# Nanobody mutations against a ricin B lectin domain

The target is a ricin B lectin domain-containing protein from Mucoromycota fungi, and the binder is a nanobody (VHH).

Target sequence: MMEQFPPNREFGIRLRDTNFVLDVNNSGTEPGTTIILWNARDEDNDNQKWICENKNIVRNKKTGLVLSVPGLTPNVQFDTQDVTGEENQRFEYYDYTISAQTNDNLVLGVAGTAVEGGRVSLIERNNDSKLQQWEII

Starting nanobody: EVQLLESGGGLVQPGGSLRLSCAASGRTDSIFAMAWFRQAPGKERELVSEILSTGSIYYADSVKGRFTISRDNSKNTLYLQMNSLKPEDTAVYYCNAYLDINNRLEPYWGQGTLVTVSS

Folding the sequences together gives this model.
Amino acid sequence: MMEQFPPNREFGIRLRDTNFVLDVNNSGTEPGTTIILWNARDEDNDNQKWICENKNIVRNKKTGLVLSVPGLTPNVQFDTQDVTGEENQRFEYYDYTISAQTNDNLVLGVAGTAVEGGRVSLIERNNDSKLQQWEII
Amino acid sequence: EVQLLESGGGLVQPGGSLRLSCAASGRTDSIFAMAWFRQAPGKERELVSEILSTGSIYYADSVKGRFTISRDNSKNTLYLQMNSLKPEDTAVYYCNAYLDINNRLEPYWGQGTLVTVSS
């Protein structure tokens, strides 16, 4: 199984068995800009690319903001924020799952139906759900 | 701590082959990722290929199909097989390792080995 964010390259984050990737909505550069599912693009796609810093900080290539949640509770939505290094911005990749570093029962996923433009949330781990399984591309 | 020693560089004609080696010693059981980078004169250092401790492999588009990265865990040695070499591949090639020490990734670099592709 492919585990860990690559430390030496930019990457996409794709929902397993789909063409949907994590995308910074409209390439917004303001803190609090939402993260959505969007079809992977072959060009003009830097807002769909991420860089891992020190293992668990995930920075968007286009905007320089990092993957973030407002708190480590179920059903909060992901956005991008200026880096603080606090636990609400620290995620690990293991066994197709992206989880909060400090609570591996809280994972990145889709709370409802995976659709283009749909939001992604911190949700309770369910290892049987394809809506919580991600590939690093 | 890890020490990385590259070897295998040299002068080769276009279309030729070289195999680079990077012998790792020290805390090799803490290796999170290993990679080959290269730096041509007047250019920024660029990633050539990366292998993660899980075995996942990446190649830069410019070397896909011509270069092969591999790792021999019994010898703690990283390899880069470079085939169909072009003048554009001329660079100093560097071995890189990231170690996971106390939940922090620490980069280590070798000294570099020069590859010159020229008629």
């Amino acid at each position: 199984m492919m585990e860990q964010f690559p430390p030496n390259r930019e990457f996409g984050i794709r929902l397993r068995d789909t063409n949907f990737v994590l995308d910074v909505n409209n390439s917004g550069t303001e803190p609090g800009t939402t993260i959505i599912l969007w079809n992977a693009r072959d060009e003009d796609n830097d807002n769909q690319k991420w860089i891992c810093e020190n293992k668990n900080i995930v920075r968007n290539k286009k905007t320089g903001l990092v993957l973030s949640v407002p708190g480590l509770t179920p059903n909060v939505q992901f956005d991008t924020q200026d880096v603080t290094g606090e636990e609400n911005q620290r995620f690990e990749y293991y066994d197709y799952t992206i989880s909060a570093q400090t609570n591996d029962n809280l994972v990145l996923g889709v709370a409802g139906t995976a659709v283009e433009g749909g939001r992604v949330s911190l949700i309770e781990r369910n290892n049987d759900s394809k809506l919580q399984q991600w590939e690093i591309i | 701590e890890v020490q990385l020693l590259e070897s295998g560089g040299g002068l080769v004609q276009p279309g030729g082959s070289l195999r680079l080696s990077c012998a790792a010693s020290g805390r090799t059981d803490s290796i999170f990722a290993m990679a080959w980078f290269r730096q041509a004169p007047g250019k920024e250092r660029e990633l050539v290929s990366e292998i993660l401790s899980t075995g996942s492999i990446y190649y830069a588009d410019s070397v896909k199909g011509r270069f092969t990265i591999s790792r021999d865990n019994s010898k703690n040695t990283l390899y880069l097989q470079m085939n169909s070499l072009k003048p554009e591949d001329t660079a100093v090639y560097y071995c890189n390792a990231y170690l996971d020490i106390n939940n922090r990734l620490e980069p280590y670099w070798g000294q570099g080995t020069l590859v010159t592709v020229s008629s």

The site is mostly loops: the target's N-terminal stretch from Met1 to Arg9, plus Asn54, Lys55 and Gln101, with Cys52 on a strand. Numbering is sequential along each chain and follows no antibody scheme.

All structures and outcomes here are computed predictions, with nothing measured at the bench. Each variant mutates the nanobody and is compared with the reference, the best design so far, which is initially the starting sequence.

## Variant 1: Y58M

Tyr58 in CDR2 rests against the target's Arg9. What happens with flexible methionine there?

Result: The variant is predicted to bind worse and has no reliable placement on the target. An aromatic ring offers arginine a flat face, which methionine probably cannot replace.

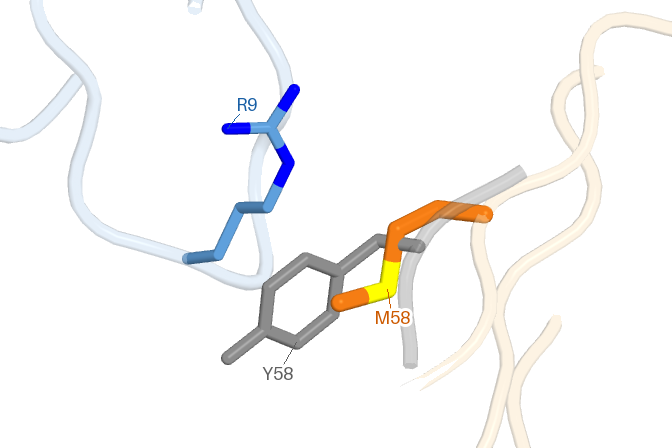
Y58M beside Arg9, with the old side chain gray, the new one orange and target residues blue. In every panel, a dashed line is a polar contact in that particular model; the text counts only contacts that most of the models share.

## Variant 2: S56V

Ser56 in CDR2 only grazes the target's Met2. How does the more hydrophobic valine compare?

Result: The modelled interface is about as good as before, so the reference keeps serine. Val56 brushes the target's Met1, Met2 and Glu3, and the nanobody's Phe32 gains contact with target Lys55. These additions seem too marginal to matter.

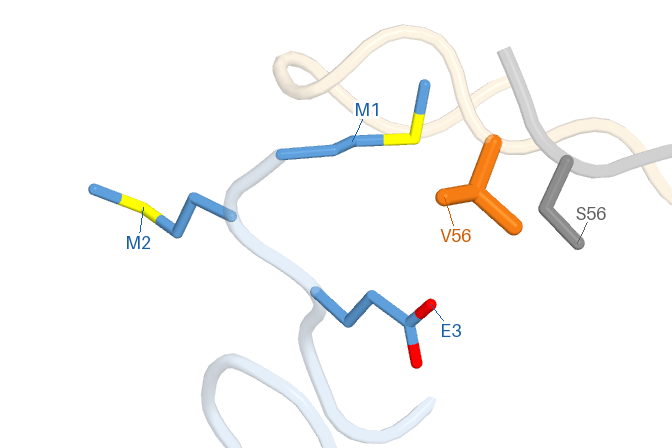
S56V with the target's Met1, Met2 and Glu3.

## Variant 3: Y98E

Tyr98 in CDR3 lies against the target's Pro7 and Asn8. What does glutamate do in its place?

Result: The modelled interface deteriorates, leaving the binding position uncertain. Proline packs well against aromatic rings, and a carboxylate likely makes a poor substitute.

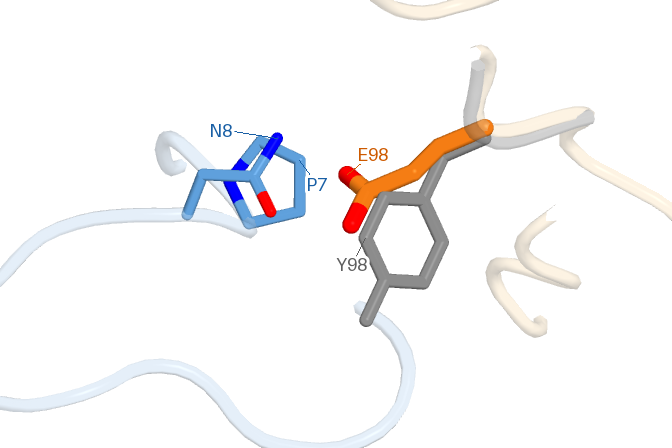
Y98E laid onto the reference pose, with the target's Pro7 and Asn8.

## Variant 4: Y58R

How does arginine fare in place of Tyr58, the partner of the target's Arg9?

Result: Predicted binding is worse, and no convincing complex emerges. The ring is lost, as with methionine, and a positive charge near Arg9 may add repulsion.

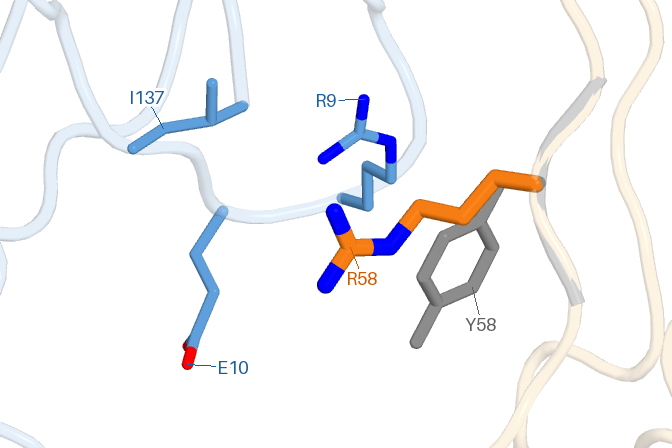
Y58R laid onto the reference pose, with the target's Arg9, Glu10 and Ile137.

## Variant 5: A35G

Ala35 in CDR1 makes only faint contact with the target's Asn8. What follows from removing its methyl group?

Result: This variant is predicted to bind worse, with no dependable pose. So light a contact hardly explains that; glycine may loosen the nanobody's backbone.

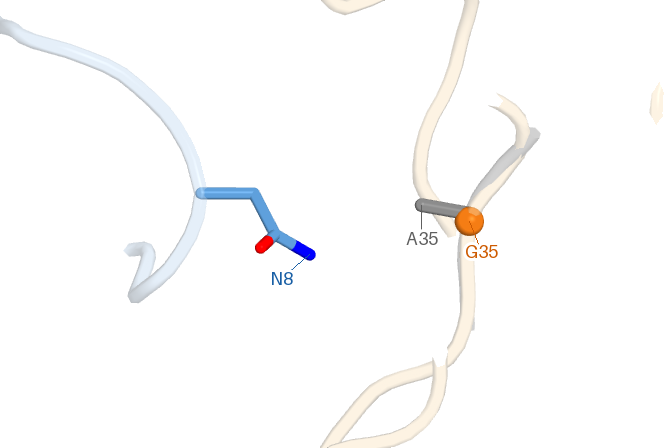
A35G next to the target's Asn8.

## Variant 6: E50D

Glu50 in CDR2 sits against the target's Asn8, hydrogen-bonding to its side chain and backbone. What if the acid is one carbon shorter?

Result: The modelled interface deteriorates, and the nanobody's placement becomes doubtful. Aspartate keeps the charge but probably lacks the reach for those bonds.

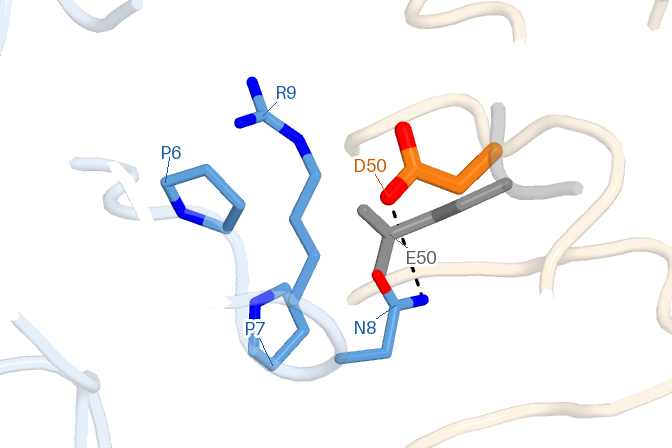
E50D with the target's Pro6, Pro7, Asn8 and Arg9.

## Variant 7: E50S

How does small, neutral serine perform in place of Glu50, which hydrogen-bonds to the target's Asn8?

Result: Binding is predicted to be worse, without a trustworthy pose. Serine can form hydrogen bonds, but it is shorter still than aspartate, which again suggests that reach matters.

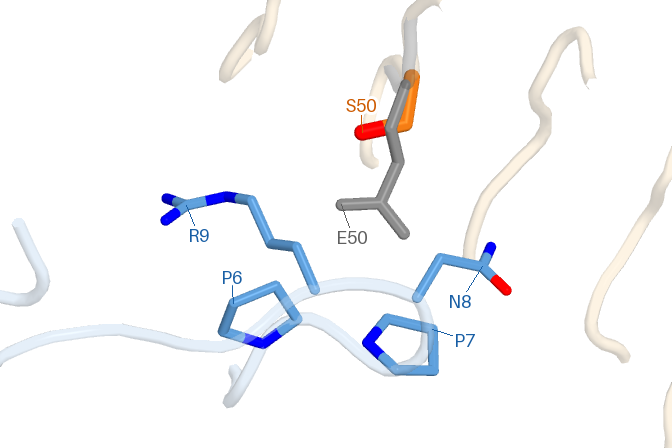
E50S laid onto the reference pose, with the target's Pro6 through Arg9.

## Variant 8: N103L

Asn103 in CDR3 hydrogen-bonds to the target's Lys55. What is the effect of leucine, similar in size but nonpolar?

Result: The variant is predicted to bind worse, and its orientation is unresolved. Leucine's side chain cannot hydrogen-bond to lysine, a likely cause.

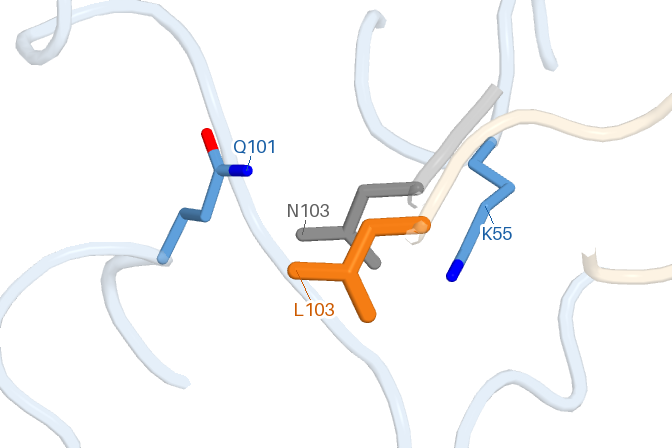
N103L with the target's Lys55 and Gln101.

## Variant 9: Y98L

Leucine is hydrophobic but has no ring. How does it compare with Tyr98, which covers the target's Pro7 and Asn8?

Result: The modelled interface deteriorates, with no well-defined arrangement of the two proteins. Since charged and greasy replacements both fare badly, tyrosine's broad ring may be what counts.

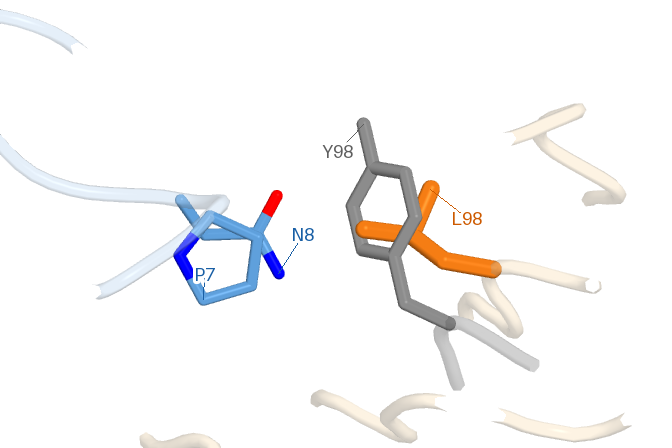
Y98L with the target's Pro7 and Asn8.

## Variant 10: N103I

What happens when beta-branched isoleucine replaces Asn103, the hydrogen-bond partner of the target's Lys55?

Result: Predicted binding worsens, and the pose is uncertain. Two differently shaped hydrocarbons give the same outcome, pointing to the loss of the polar amide.

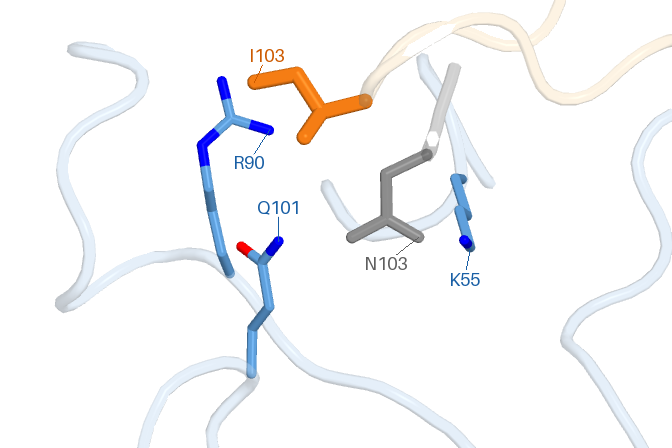
N103I with the target's Lys55, Arg90 and Gln101.

## Variant 11: Y58L

What does branched, nonpolar leucine offer in place of Tyr58, which contacts the target's Arg9?

Result: It is predicted to bind worse, with no credible docking position. Methionine, arginine and leucine all lack tyrosine's ring and hydroxyl, so either feature could matter, though the ring is the natural partner for arginine.

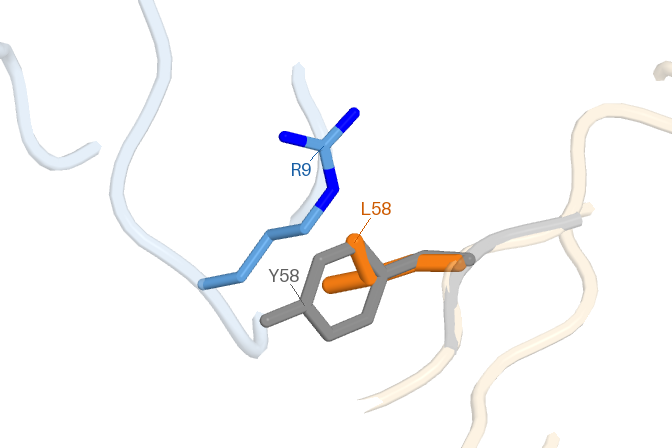
Y58L laid onto the reference pose, with the target's Arg9.

## Variant 12: N96L

Asn96 in CDR3 hydrogen-bonds to the target's Asn8. What changes with leucine here?

Result: The modelled interface deteriorates and cannot be located with confidence. Leucine probably leaves the amide of Asn8 enclosed and short of a polar partner.

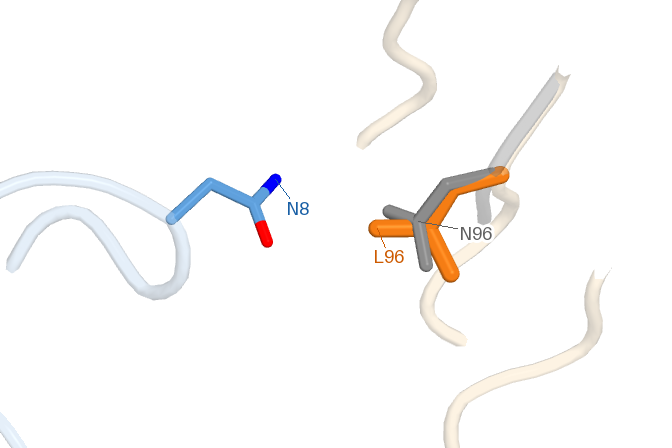
N96L beside the target's Asn8.

## Variant 13: F32V

Phe32 in CDR1 presses against the target's Gln4 and Pro7. What comes of substituting the much smaller valine?

Result: The variant is predicted to bind better and becomes the reference. Val32 only skims the target's Met2 and Gln4, and the nanobody's Leu105 loses its packing and backbone hydrogen bond with target Asn54. The contacts do not explain the gain, though the ring may have crowded the target's N-terminal stretch.

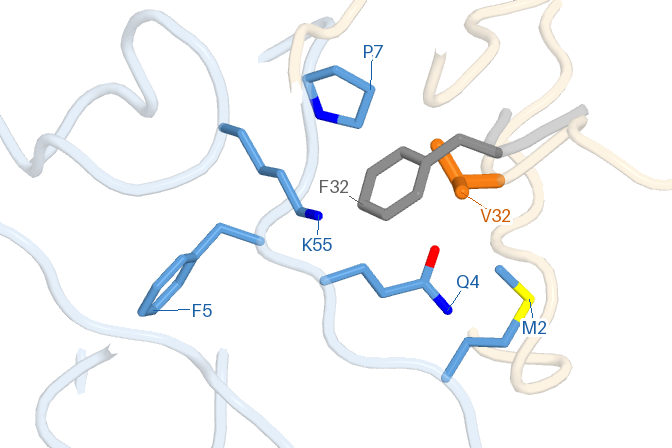
F32V with the target's Met2, Gln4, Phe5, Pro7 and Lys55.

## Variant 14: E50D

In the reference carrying Val32, Glu50 still hydrogen-bonds to the side chain and backbone of the target's Asn8. How does aspartate behave in this setting?

Result: Predicted binding is worse, so glutamate stays. Asp50 forms a salt bridge with the target's Arg9 but gives up the bonds to Asn8. The new charge pair apparently does not make up for them.

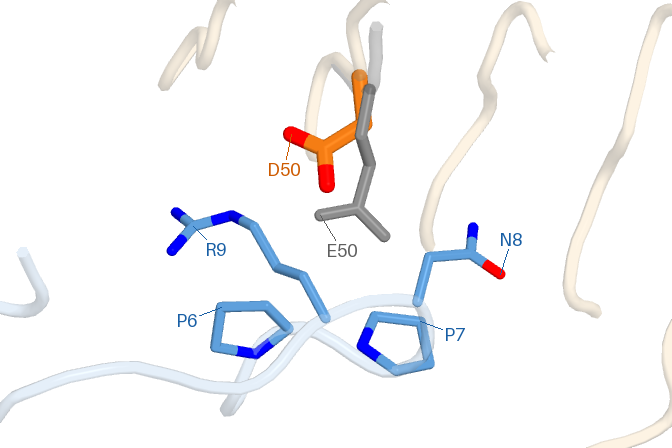
E50D with the target's Pro6 through Arg9.

## Variant 15: T54D

In the current reference, Thr54 in CDR2 leans on the target's Gln4. What does negatively charged aspartate do there?

Result: The modelled interface improves, and T54D joins F32V in the reference. Asp54 contacts the target's Met2 and Glu3 and hydrogen-bonds to the backbone of Glu3. The nanobody's Val32 also gains a backbone hydrogen bond to Gln4, while its Leu52 meets Met2. A firmer hold on the target's N-terminus probably outweighs placing two acids close together.

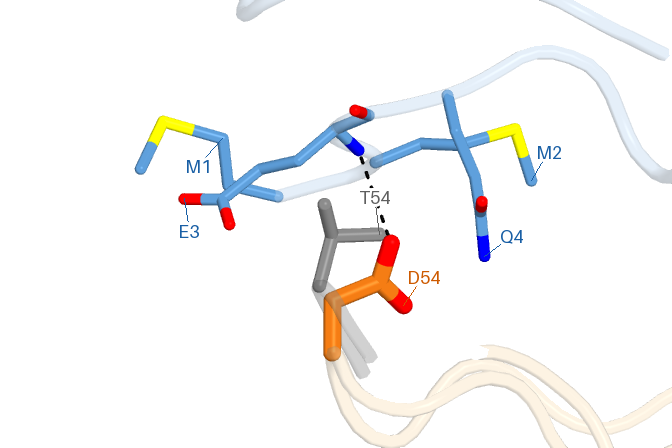
T54D with the target's Met1, Met2, Glu3 and Gln4.

## Variant 16: L105F

In this reference, Leu105 in CDR3 again makes a backbone hydrogen bond to the target's Asn54, and it touches both Asn54 and Lys55. How does phenylalanine compare?

Result: The variant is predicted to bind worse, and the reference keeps leucine. Phe105 reaches the target's Gln4, Pro7 and Cys52 and retains Lys55, but loses Asn54. Its new packing seems insufficient to offset that loss.

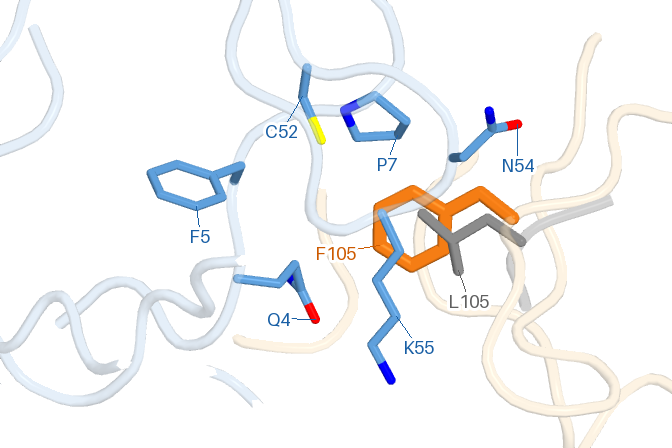
L105F with the target's Gln4, Phe5, Pro7, Cys52, Asn54 and Lys55.

## Variant 17: L105W

What happens when tryptophan replaces Leu105, with its backbone bond to the target's Asn54 and its packing on Asn54 and Lys55?

Result: The modelled interface improves greatly, and this becomes the reference. Trp105 lacks the backbone bond but lies against the target's Phe5, Pro7, Cys52, Asn54 and Lys55. Unlike phenylalanine, it reaches Phe5 while keeping Asn54. The larger double ring probably bridges the two target segments in a way that a single ring cannot.

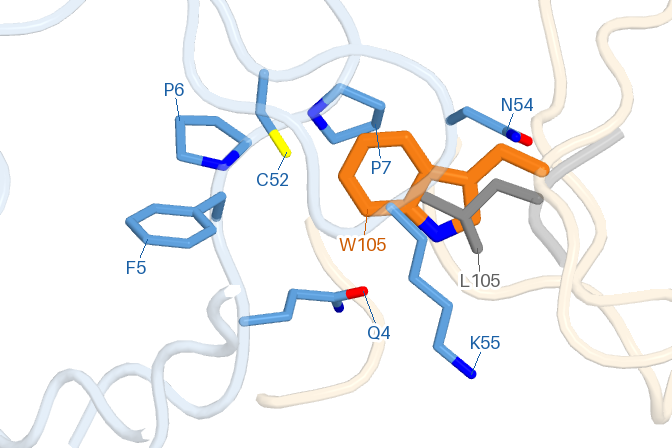
L105W with the target's Gln4 through Pro7, Cys52, Asn54 and Lys55.

## The final design

The best design carries F32V, T54D and L105W. It is predicted to bind far better than the starting nanobody, and its interface is modelled with confidence.

Final nanobody: EVQLLESGGGLVQPGGSLRLSCAASGRTDSIVAMAWFRQAPGKERELVSEILSDGSIYYADSVKGRFTISRDNSKNTLYLQMNSLKPEDTAVYYCNAYLDINNRWEPYWGQGTLVTVSS

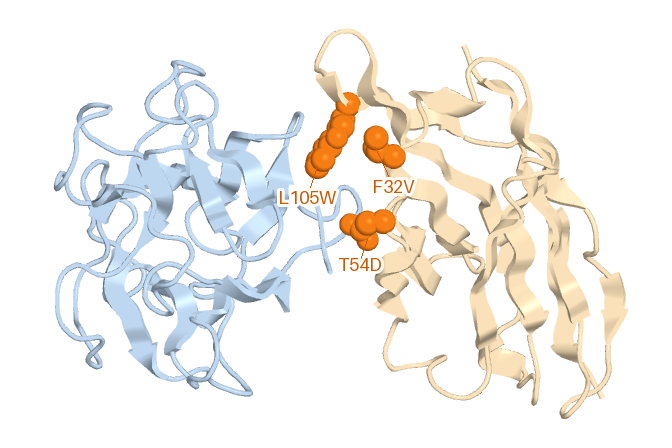
The whole final complex, with the target pale blue, the nanobody pale orange and the side chains from F32V, T54D and L105W as orange spheres.

## What this target wants from a binder

The predictions favor precise polar partners around the target's Asn8: a long acid at nanobody position 50 and an amide at 96. Framework residues Phe37 and Leu47 also pack there, although neither is tested. Tyrosine is preferred at 98, against the target's Pro7 and Asn8, and at 58, against Arg9.

The target's Lys55 takes a hydrogen bond from the nanobody's Asn103 and a salt bridge from the untested Asp100. Nearby, the largest predicted gain comes from tryptophan at 105, spanning the target's Phe5, Pro7, Cys52, Asn54 and Lys55. Along the target's N-terminus, the models favor a compact valine at 32 and an aspartate at 54 that bonds to the backbone.

The predictions argue against shortening Glu50, replacing either asparagine with a hydrocarbon, swapping either tyrosine for a non-aromatic residue, or using glycine at 35 or phenylalanine at 105. Valine at 56 makes little computed difference.